An isoleucine on a helix of the target presents its branched, oily side chain to the binder, with an asparagine and a threonine just before it and several acidic residues farther along. The target is a response regulatory domain-containing protein from Ponticaulis, and the binder is a helical miniprotein of 80 residues.

Target sequence: MTGPFSGHALLVEDNTIIALDVADMLESMGAAQVHVANNCDEAMDILNNHPIAYAVVDVMLDGQTCEPVALSLSQQAIPFIYASGMNELQASLPEAPNVTKPYSPDALLSALENSIRRGWDLKPA

Starting binder: SSAAAERLIEQFRQYMRERGFDERYEEEFRRRFLRVFADPDDEEAQDELYEFLREEAGFSRNIFLRLLARIRELRRRERQ

Predicted starting complex, target first:
């Protein structure tokens, strides 16, 4: 439980039960609000309407790939991580830290810290 | 209706598998969950489901309250 993640978080996860668990983890880490998207359209809608500070993204949503959410996060320089059942993400996806399912809260926190720190380090002067 | 409930039950099975919990608990979840899904204001059914989830799946009270809110939302959509 290091450093607060005090903004609005986006969680993209099609399994409602998993999403409830991860949202609780993010709140414990300090998220002011966790926005849960169970499909790609919801994820894009949330991004367009809320000030998202960081995200956790499972791009494989019920048999569909949600590449647009990852591309949008990357283009907006919003820190994010992939939460995937596979370590091998498609080459077309933007670079971001990955946590492989099943993952612990500590692994989730470490991956998010890496993403947030990389965003700060890479920001132009 | 029952399609939404069955989807949540399957998602609970996935959750159990991912966390390494014993999958035999799916039937115990199903029984308790369906009582709450049928009447989410039934306090006895709520208590039975929460106690099960806390003891066997490690759910916090906060996670359980979120699940209840989701059940109510799904039922509300079905009644429209």
């Amino acid at each position: 439980m290091t450093g607060p993640f005090s903004g609005h978080a986006l969680l993209v996860e099609d399994n409602t039960i998993i999403a409830l668990d991860v949202a609780d983890m993010l709140e414990s880490m300090g998220a002011a609000q966790v926005h849960v998207a169970n499909n790609c359209d919801e994820a894009m809608d949330i991004l367009n309407n809320h000030p998202i500070a960081y995200a956790v993204v499972d791009v494989m949503l019920d048999g569909q790939t949600c590449e647009p959410v990852a591309l949008s996060l990357s283009q907006q320089a919003i820190p994010f991580i992939y939460a995937s059942g596979m370590n091998e993400l498609q080459a077309s996806l933007p670079e971001a830290p990955n946590v492989t399912k099943p993952y612990s809260p500590d692994a989730l926190l470490s991956a998010l810290e890496n993403s947030i720190r990389r965003g700060w380090d890479l920001k132009p002067a | 209706s029952s399609a939404a409930a069955e989807r949540l039950i399957e998602q609970f099975r996935q959750y159990m598998r991912e966390r390494g919990f014993d999958e035999r608990y799916e039937e115990e979840f199903r029984r308790r969950f369906l009582r709450v899904f049928a009447d989410p204001d039934d306090e006895e059914a709520q208590d039975e489901l929460y106690e099960f989830l806390r003891e066997e799946a490690g759910f916090s009270r906060n996670i359980f309250l979120r699940l209840l809110a989701r059940i109510r939302e799904l039922r509300r959509r079905e009644r429209q």

All structures and binding effects here come from computation, not measurement. Each step mutates the baseline, the best binder so far. Residues belong to the binder unless identified as the target's.

## Step 1

Q: True or false: leucine in place of Phe12, glutamate in place of Gln14 and glutamate in place of Ile63 would cost the binder some predicted binding.

A: True, and the predicted loss is large. In the baseline, Phe12 and Gln14 on helix 1 meet the target's Ile17 and Asn15 respectively, while Ile63 on helix 4 rests against target Asp24. The variant cannot be placed reliably. Repulsion between Glu63 and that aspartate is one possible cause.

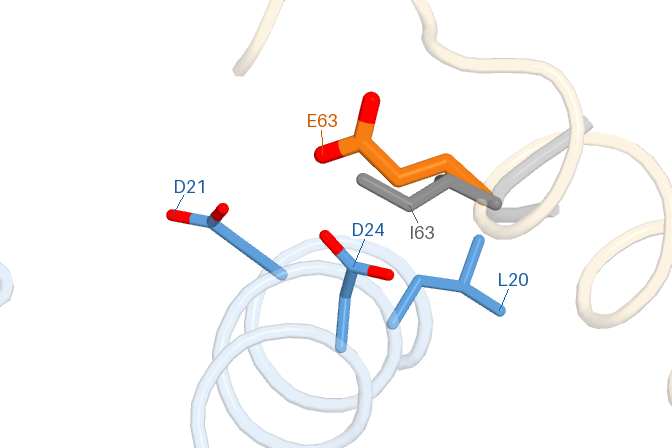
Glutamate in place of Ile63 near target Leu20, Asp21 and Asp24, with the old side chain gray, the new one orange and target residues blue. In every panel, a dashed line is a polar contact in that particular model; some don't hold up in repeat predictions, and the text doesn't count them.

## Step 2

Q: Is it true that asparagine in place of Gln11 and glutamine in place of Glu18 would leave predicted binding unaffected?

A: No, binding is predicted to rise. The shorter Asn11 gives up a hydrogen bond to the backbone of target Asp14, but still bonds to target Asn15 and the Thr16 backbone, and now lies against target Ile17. Farther along helix 1, Gln18 settles against target Lys101, which glutamate only grazed. Either closer fit could explain the gain, and both mutations carry forward.

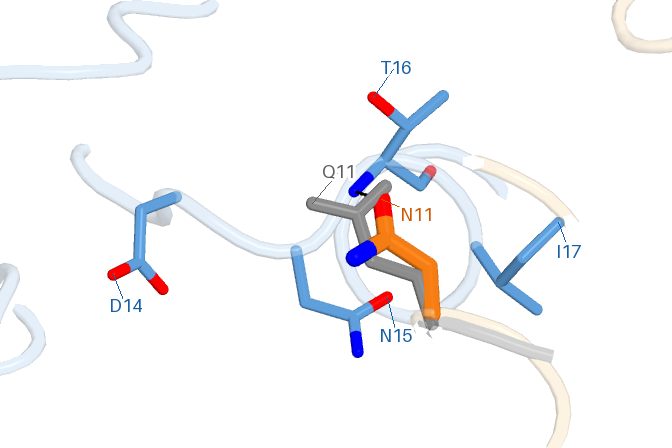
Asparagine in place of Gln11, beside target Asp14, Asn15, Thr16 and Ile17.

## Step 3

Q: Where does a variant with serine in place of Tyr15 and leucine in place of Gln18 stand relative to the baseline?

A: Behind it in predicted binding. Tyr15 spans the target's Ile17, Ile18 and Asp21, hydrogen-bonding to the aspartate, whereas little serine reaches only the first isoleucine. Leu18 also loosens the contact with target Lys101. A new hydrogen bond from Arg70 to target Asn38 apparently cannot compensate.

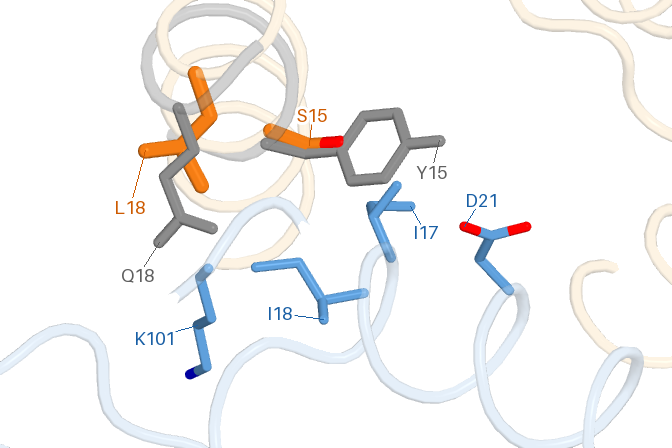
Serine in place of Tyr15 and leucine in place of Gln18, with target Ile17, Ile18, Asp21 and Lys101.

## Step 4

Q: Would tyrosine in place of Phe12 and valine in place of Leu67 help or hurt the interaction?

A: They are predicted to hurt badly. The contacts do not explain why: either ring at position 12 just brushes target Ile17, and valine, like leucine, meets target Leu20. The added hydroxyl may be awkward to bury, or valine may suit helix 4 less well.

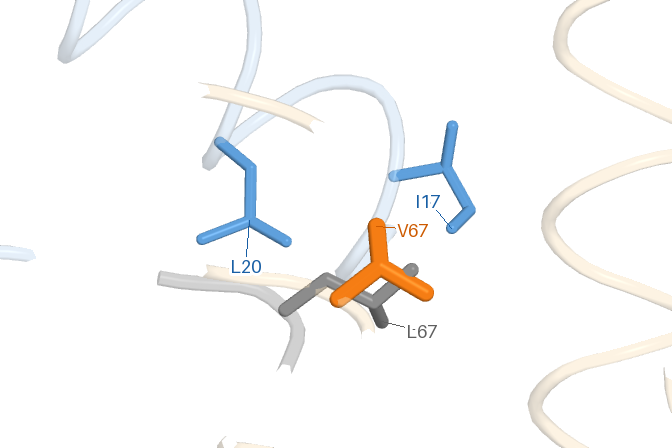
Valine in place of Leu67, near target Ile17 and Leu20.

## Step 5

Q: True or false: glutamine in place of Asn11, glutamate in place of Gln18 and phenylalanine in place of Tyr25 would weaken predicted binding.

A: True, predicted binding falls. Restoring the starting residues at positions 11 and 18 removes their packing against target Ile17 and Lys101 respectively. This supports the reading of step 2, although position 25, on helix 2 and without lasting target contact, could contribute indirectly.

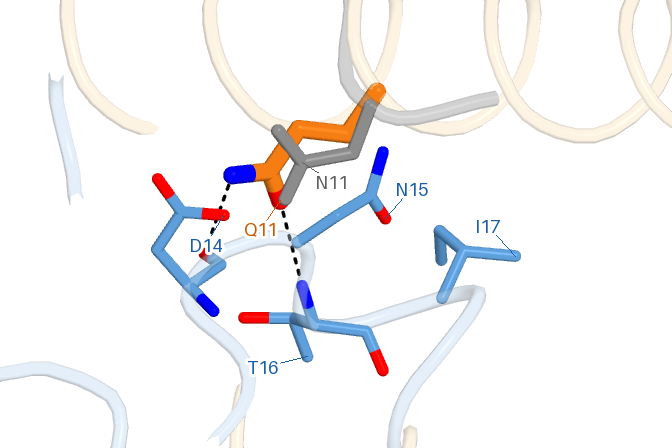
Glutamine in place of Asn11, beside target Asp14, Asn15, Thr16 and Ile17.

## Step 6

Q: Is it true that isoleucine in place of Leu8, lysine in place of Asn11 and tyrosine in place of Phe12 would leave predicted binding unchanged?

A: No, it is predicted to drop sharply, and no dependable bound arrangement emerges. In the baseline, Leu8 leans on target Thr16, and Asn11 fits against the target from Asn15 to Ile17. A long, charged lysine may be a poor substitute for that compact amide, but Tyr12 is also suspect after step 4.

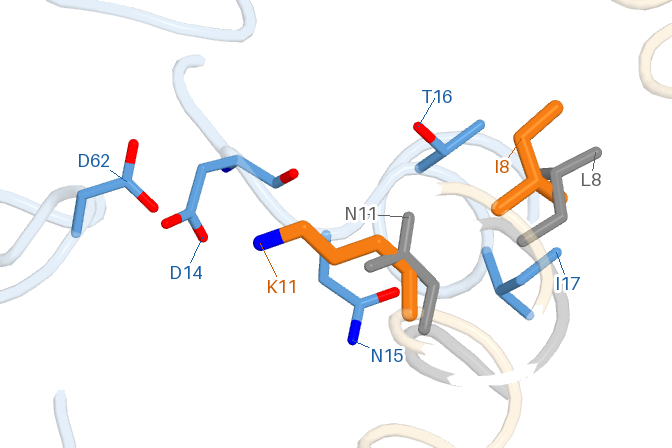
Lysine in place of Asn11 and isoleucine in place of Leu8, near target Asn15, Thr16 and Ile17.

## Step 7

Q: How does a variant with arginine in place of Glu10, glutamate in place of Gln14 and valine in place of Ile63 compare with the baseline?

A: It comes out ahead in predicted binding, and all three mutations are kept. Val63 stays against target Asp24 and adds nonpolar contact with target Leu20, while Arg70 now meets target Thr16 and hydrogen-bonds to target Asn38. These gains may outweigh the hydrogen bonds lost from position 14 to target Asn15 and from Tyr15 to target Asp21. Arg10 makes no consistent target contact.

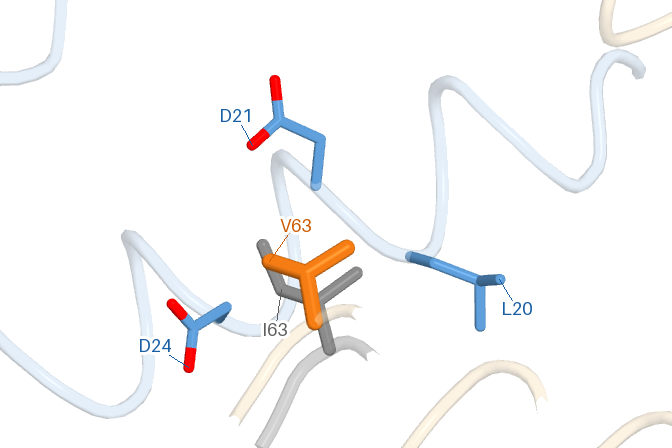
Valine in place of Ile63, with target Leu20, Asp21 and Asp24.

## Step 8

Q: Would valine in place of Phe59, tyrosine in place of Ser60 and serine in place of Arg70 help or hurt?

A: Hurt, with a large predicted loss and no trustworthy placement on the target. In the baseline's loop before helix 4, Phe59 presses on target Ile17 and Ser60 skims target Asp24. Valine may leave a gap and tyrosine may crowd the loop, while serine is probably too short to copy Arg70's contacts with target Thr16 and Asn38.

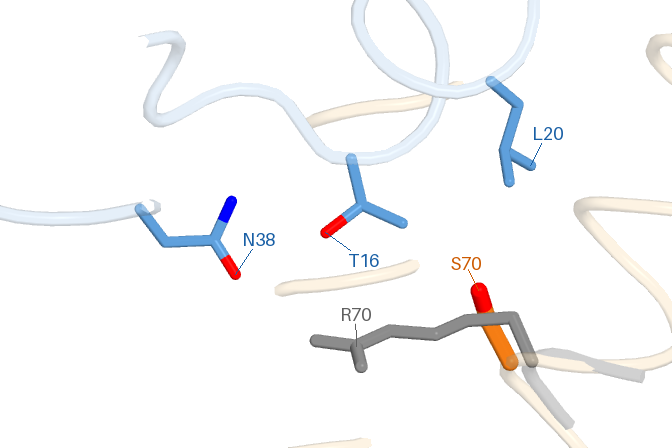
Serine in place of Arg70, overlaid on the baseline's pose near target Thr16, Leu20 and Asn38.

## Step 9

Q: True or false: phenylalanine in place of Arg7, histidine in place of Glu14 and methionine in place of Gln18 would cost some predicted binding.

A: True, predicted binding falls steeply. Positions 7 and 14 touch the target only lightly before and after, and Met18 actually broadens its contact to the target's Ile18, Lys101 and Pro102. Tyr15 also regains its bond to target Asp21. However, Asn11 slips off target Ile17 and Arg70 loses its bond to target Asn38, suggesting that local gains come at the expense of the wider fit.

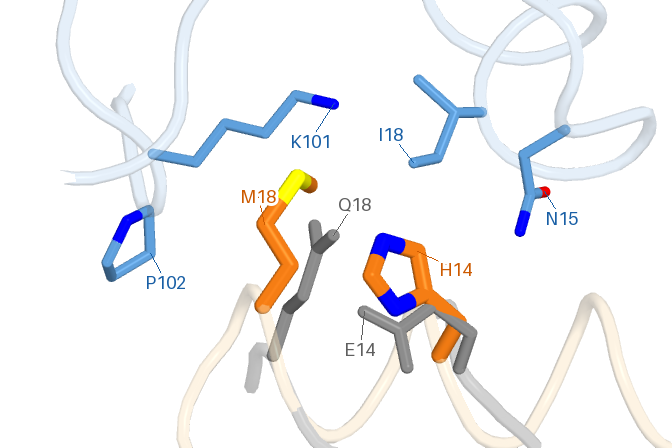
Methionine in place of Gln18 and histidine in place of Glu14, with target Asn15, Ile18, Lys101 and Pro102.

## Step 10

Q: Is it true that valine in place of Leu8 and aspartate in place of Leu67 would make no difference to predicted binding?

A: No, a large drop is predicted, and the variant's position on the target is uncertain. Leu8 and Leu67 cover target Thr16 and Leu20 respectively in the baseline. Burying a charged aspartate against leucine is probably costly, and valine shortens the reach of position 8.

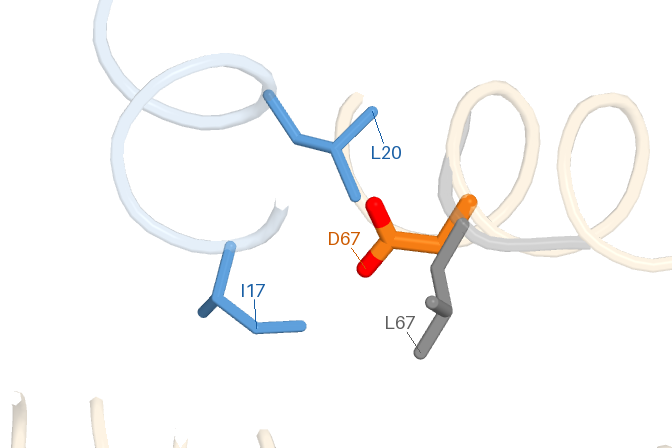
Aspartate in place of Leu67, overlaid on the baseline's pose near target Ile17 and Leu20.

## Step 11

Q: Where do phenylalanine in place of Glu14, methionine in place of Arg19 and glutamate in place of Arg66 leave the binder relative to the baseline?

A: Far behind in predicted binding, without a reliable model of the complex. Glu14 only grazes target Asn15, but Arg19 and Arg66 form salt bridges with target Asp21 and Glu27 respectively. Removing one positive charge and reversing the other plausibly makes a poor match for this acidic helix.

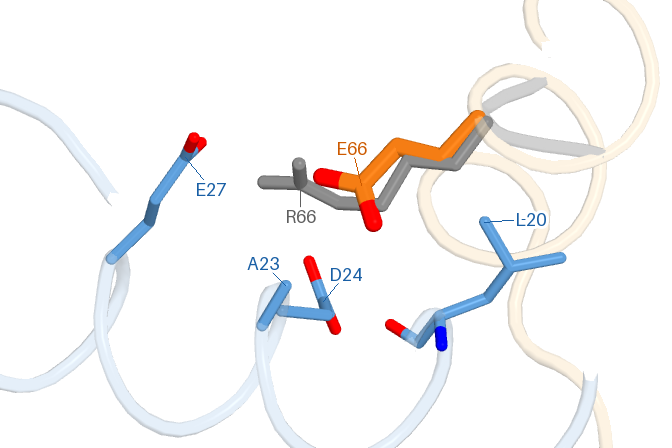
Glutamate in place of Arg66, overlaid on the baseline's pose near target Leu20, Asp24 and Glu27.

## Step 12

Q: Would lysine in place of Arg7 and histidine in place of Arg19 help or hurt the interaction?

A: Neither, really: predicted binding is about the same, and the baseline stays. Lys7 brushes target Asp14 as arginine does. His19 gives up the salt bridge to target Asp21 and only skims target Pro102. That bridge therefore seems dispensable here, perhaps because water competes well for surface charges.

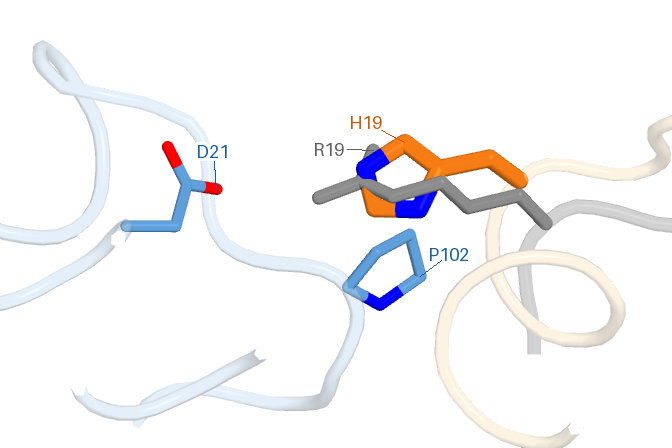
Histidine in place of Arg19, with target Asp21 and Pro102.

## Step 13

Q: True or false: alanine in place of Met16, proline in place of Glu23 and leucine in place of Tyr25 would reduce predicted binding.

A: False; predicted binding improves, and all three join the baseline. None of these positions, on helices 1 and 2, holds a contact with the target before or after. Elsewhere, Gln18 gains packing against target Tyr103 and Arg19 against target Pro105, while Phe59, Val63 and Arg70 ease away from the target's Ile17, Leu20 and Thr16 respectively. The mutations may act indirectly, by adjusting how the helices sit.

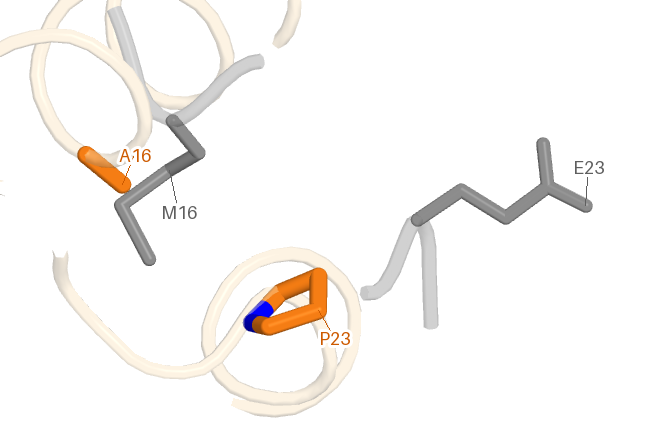
Alanine in place of Met16 and proline in place of Glu23, with no target residue near enough to draw.

## Step 14

Q: Is it true that valine in place of Asn11, valine in place of Phe59 and glutamine in place of Arg70 would leave predicted binding unaffected?

A: No, it is predicted to fall greatly, with no convincing bound structure. Phe59 and Arg70 make only glancing target contacts in this baseline, so suspicion falls on position 11, where valine's side chain cannot hydrogen-bond to the backbone of target Thr16. Still, positions 59 and 70 also change in step 8 and may share the blame.

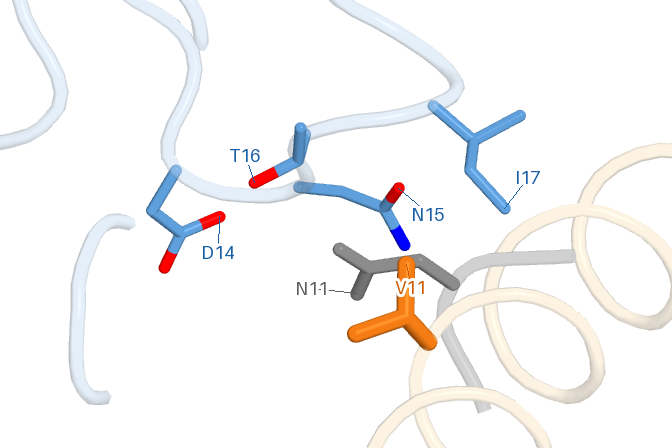
Valine in place of Asn11, beside target Asp14, Asn15, Thr16 and Ile17.

## Step 15

Q: Where does a variant with methionine in place of Tyr15, glutamate in place of Arg19 and leucine in place of Phe29 stand against the baseline?

A: Far behind in predicted binding. Met15 still covers target Ile17 and Ile18 but misses target Asp21, and Leu29 loses a faint touch on target Ile17. Glu19 forfeits the salt bridge and, unlike the histidine of step 12, may repel target Asp21. Asn11 and Gln18 lose packing too, and a new bridge from Arg66 to target Asp24 does not rescue the variant.

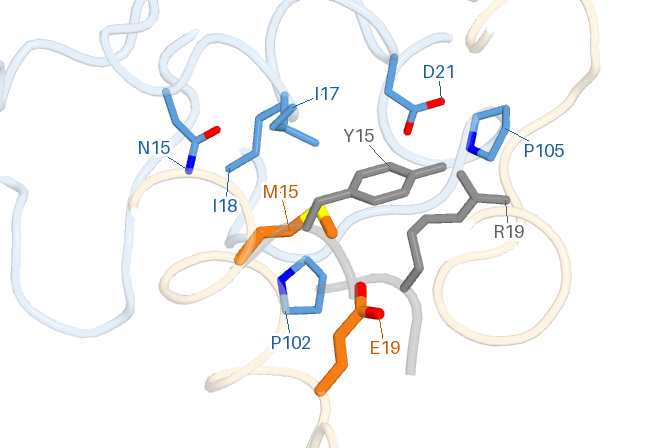
Methionine in place of Tyr15 and glutamate in place of Arg19, near target Ile17, Ile18, Asp21 and Pro105.

## Step 16

Q: Would isoleucine in place of Leu8, proline in place of Phe12 and leucine in place of Gln18 help or hurt?

A: They are predicted to hurt severely, leaving the binder's placement unresolved. In the baseline, Leu8 meets target Thr16, Phe12 meets target Ile17, and Gln18 meets target Pro102 and Tyr103. Proline lacks the backbone hydrogen that helical bonding needs, so it may distort the helix carrying all these contacts.

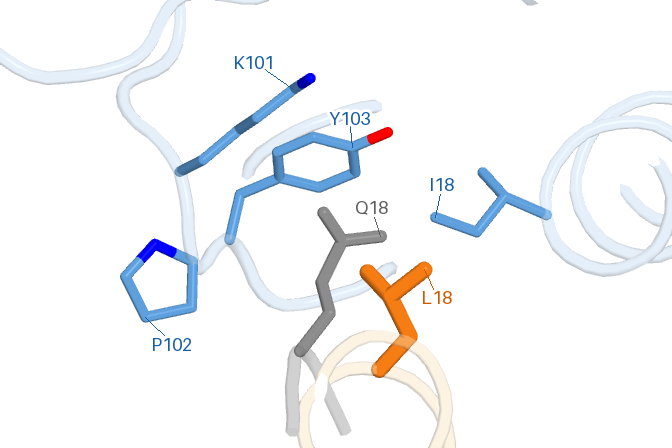
Leucine in place of Gln18, overlaid on the baseline's pose near target Ile18, Lys101, Pro102 and Tyr103.

## Step 17

Q: True or false: methionine in place of Asn11, glutamate in place of Phe12 and histidine in place of Arg70 would cost some predicted binding.

A: True, much predicted binding is lost. Met11 still lies along the target but drops the hydrogen bond to the backbone of target Thr16, and Glu12 abandons target Ile17. Leu8 and Arg19 also lose packing. His70 gains a hydrogen bond to target Thr16, probably too little to offset putting a charge in a nonpolar position.

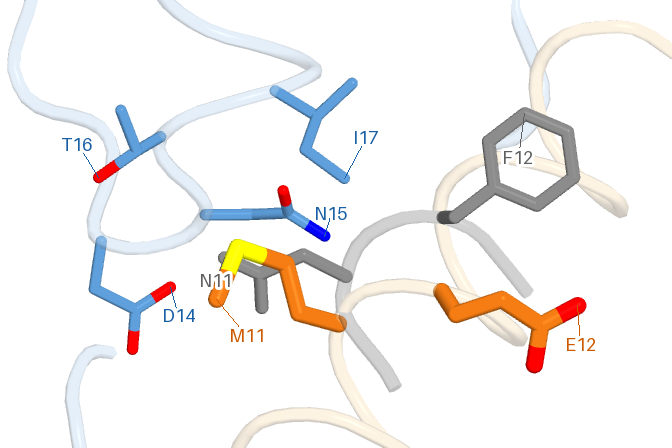
Methionine in place of Asn11 and glutamate in place of Phe12, with target Asn15, Thr16 and Ile17.

## Step 18

Q: Is it true that leucine in place of Phe12, glutamate in place of Arg17 and alanine in place of Leu67 would leave predicted binding as it is?

A: No, a steep drop is predicted. Leu12 preserves contact with target Ile17, and Glu17 loses only a light touch on target Pro102, but Ala67 no longer reaches target Leu20. Leu8's packing and Asn11's hydrogen bond at target Thr16 also disappear. These losses seem to outweigh new polar links from Tyr15 to target Asp21 and from Arg66 to target Asp24.

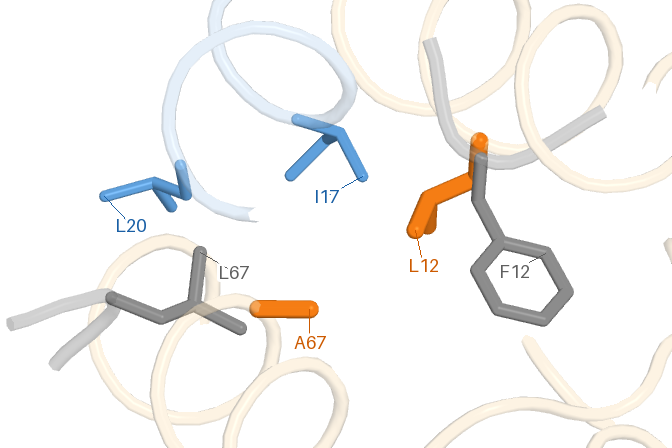
Leucine in place of Phe12 and alanine in place of Leu67, with target Ile17 and Leu20.

## What this target wants

The best design overall comes from step 13 and also carries the mutations of steps 2 and 7. It is predicted to bind far better than the starting binder, with a confidently modelled interface.

Final binder: SSAAAERLIRNFREYARQRGFDPRLEEEFRRRFLRVFADPDDEEAQDELYEFLREEAGFSRNVFLRLLARIRELRRRERQ

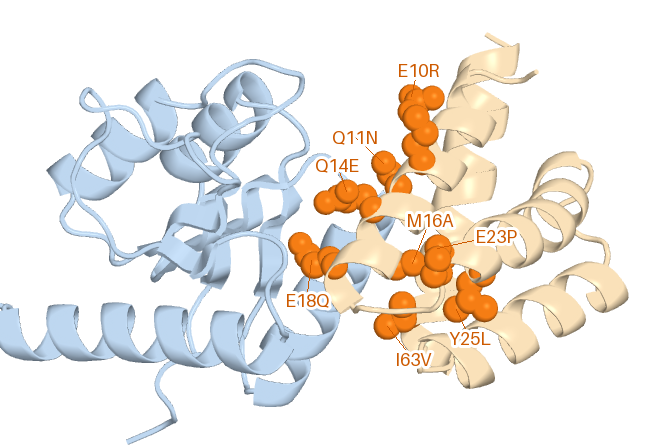
The final complex, with the target pale blue, the binder pale orange and side chains that differ from the start as orange spheres.

Because every step combines mutations, preferences at single positions remain inferences. The predictions favor nonpolar cover for the target's Thr16, Ile17 and Leu20, supplied by Leu8, Phe12 and Leu67. They also favor a compact hydrogen-bonding amide, asparagine, at position 11, and a large tyrosine at 15 that reaches from the target's isoleucines to its Asp21.

Around that center, they favor glutamine at 18 against the target loop bearing Pro102 and Tyr103, a small nonpolar valine at 63, and arginines at 19 and 66 facing target Asp21 and Glu27, although histidine appears tolerated at 19. They argue against acidic side chains at 12, 19, 63, 66 and 67, against shrinking Tyr15 or Leu67, and against proline within helix 1.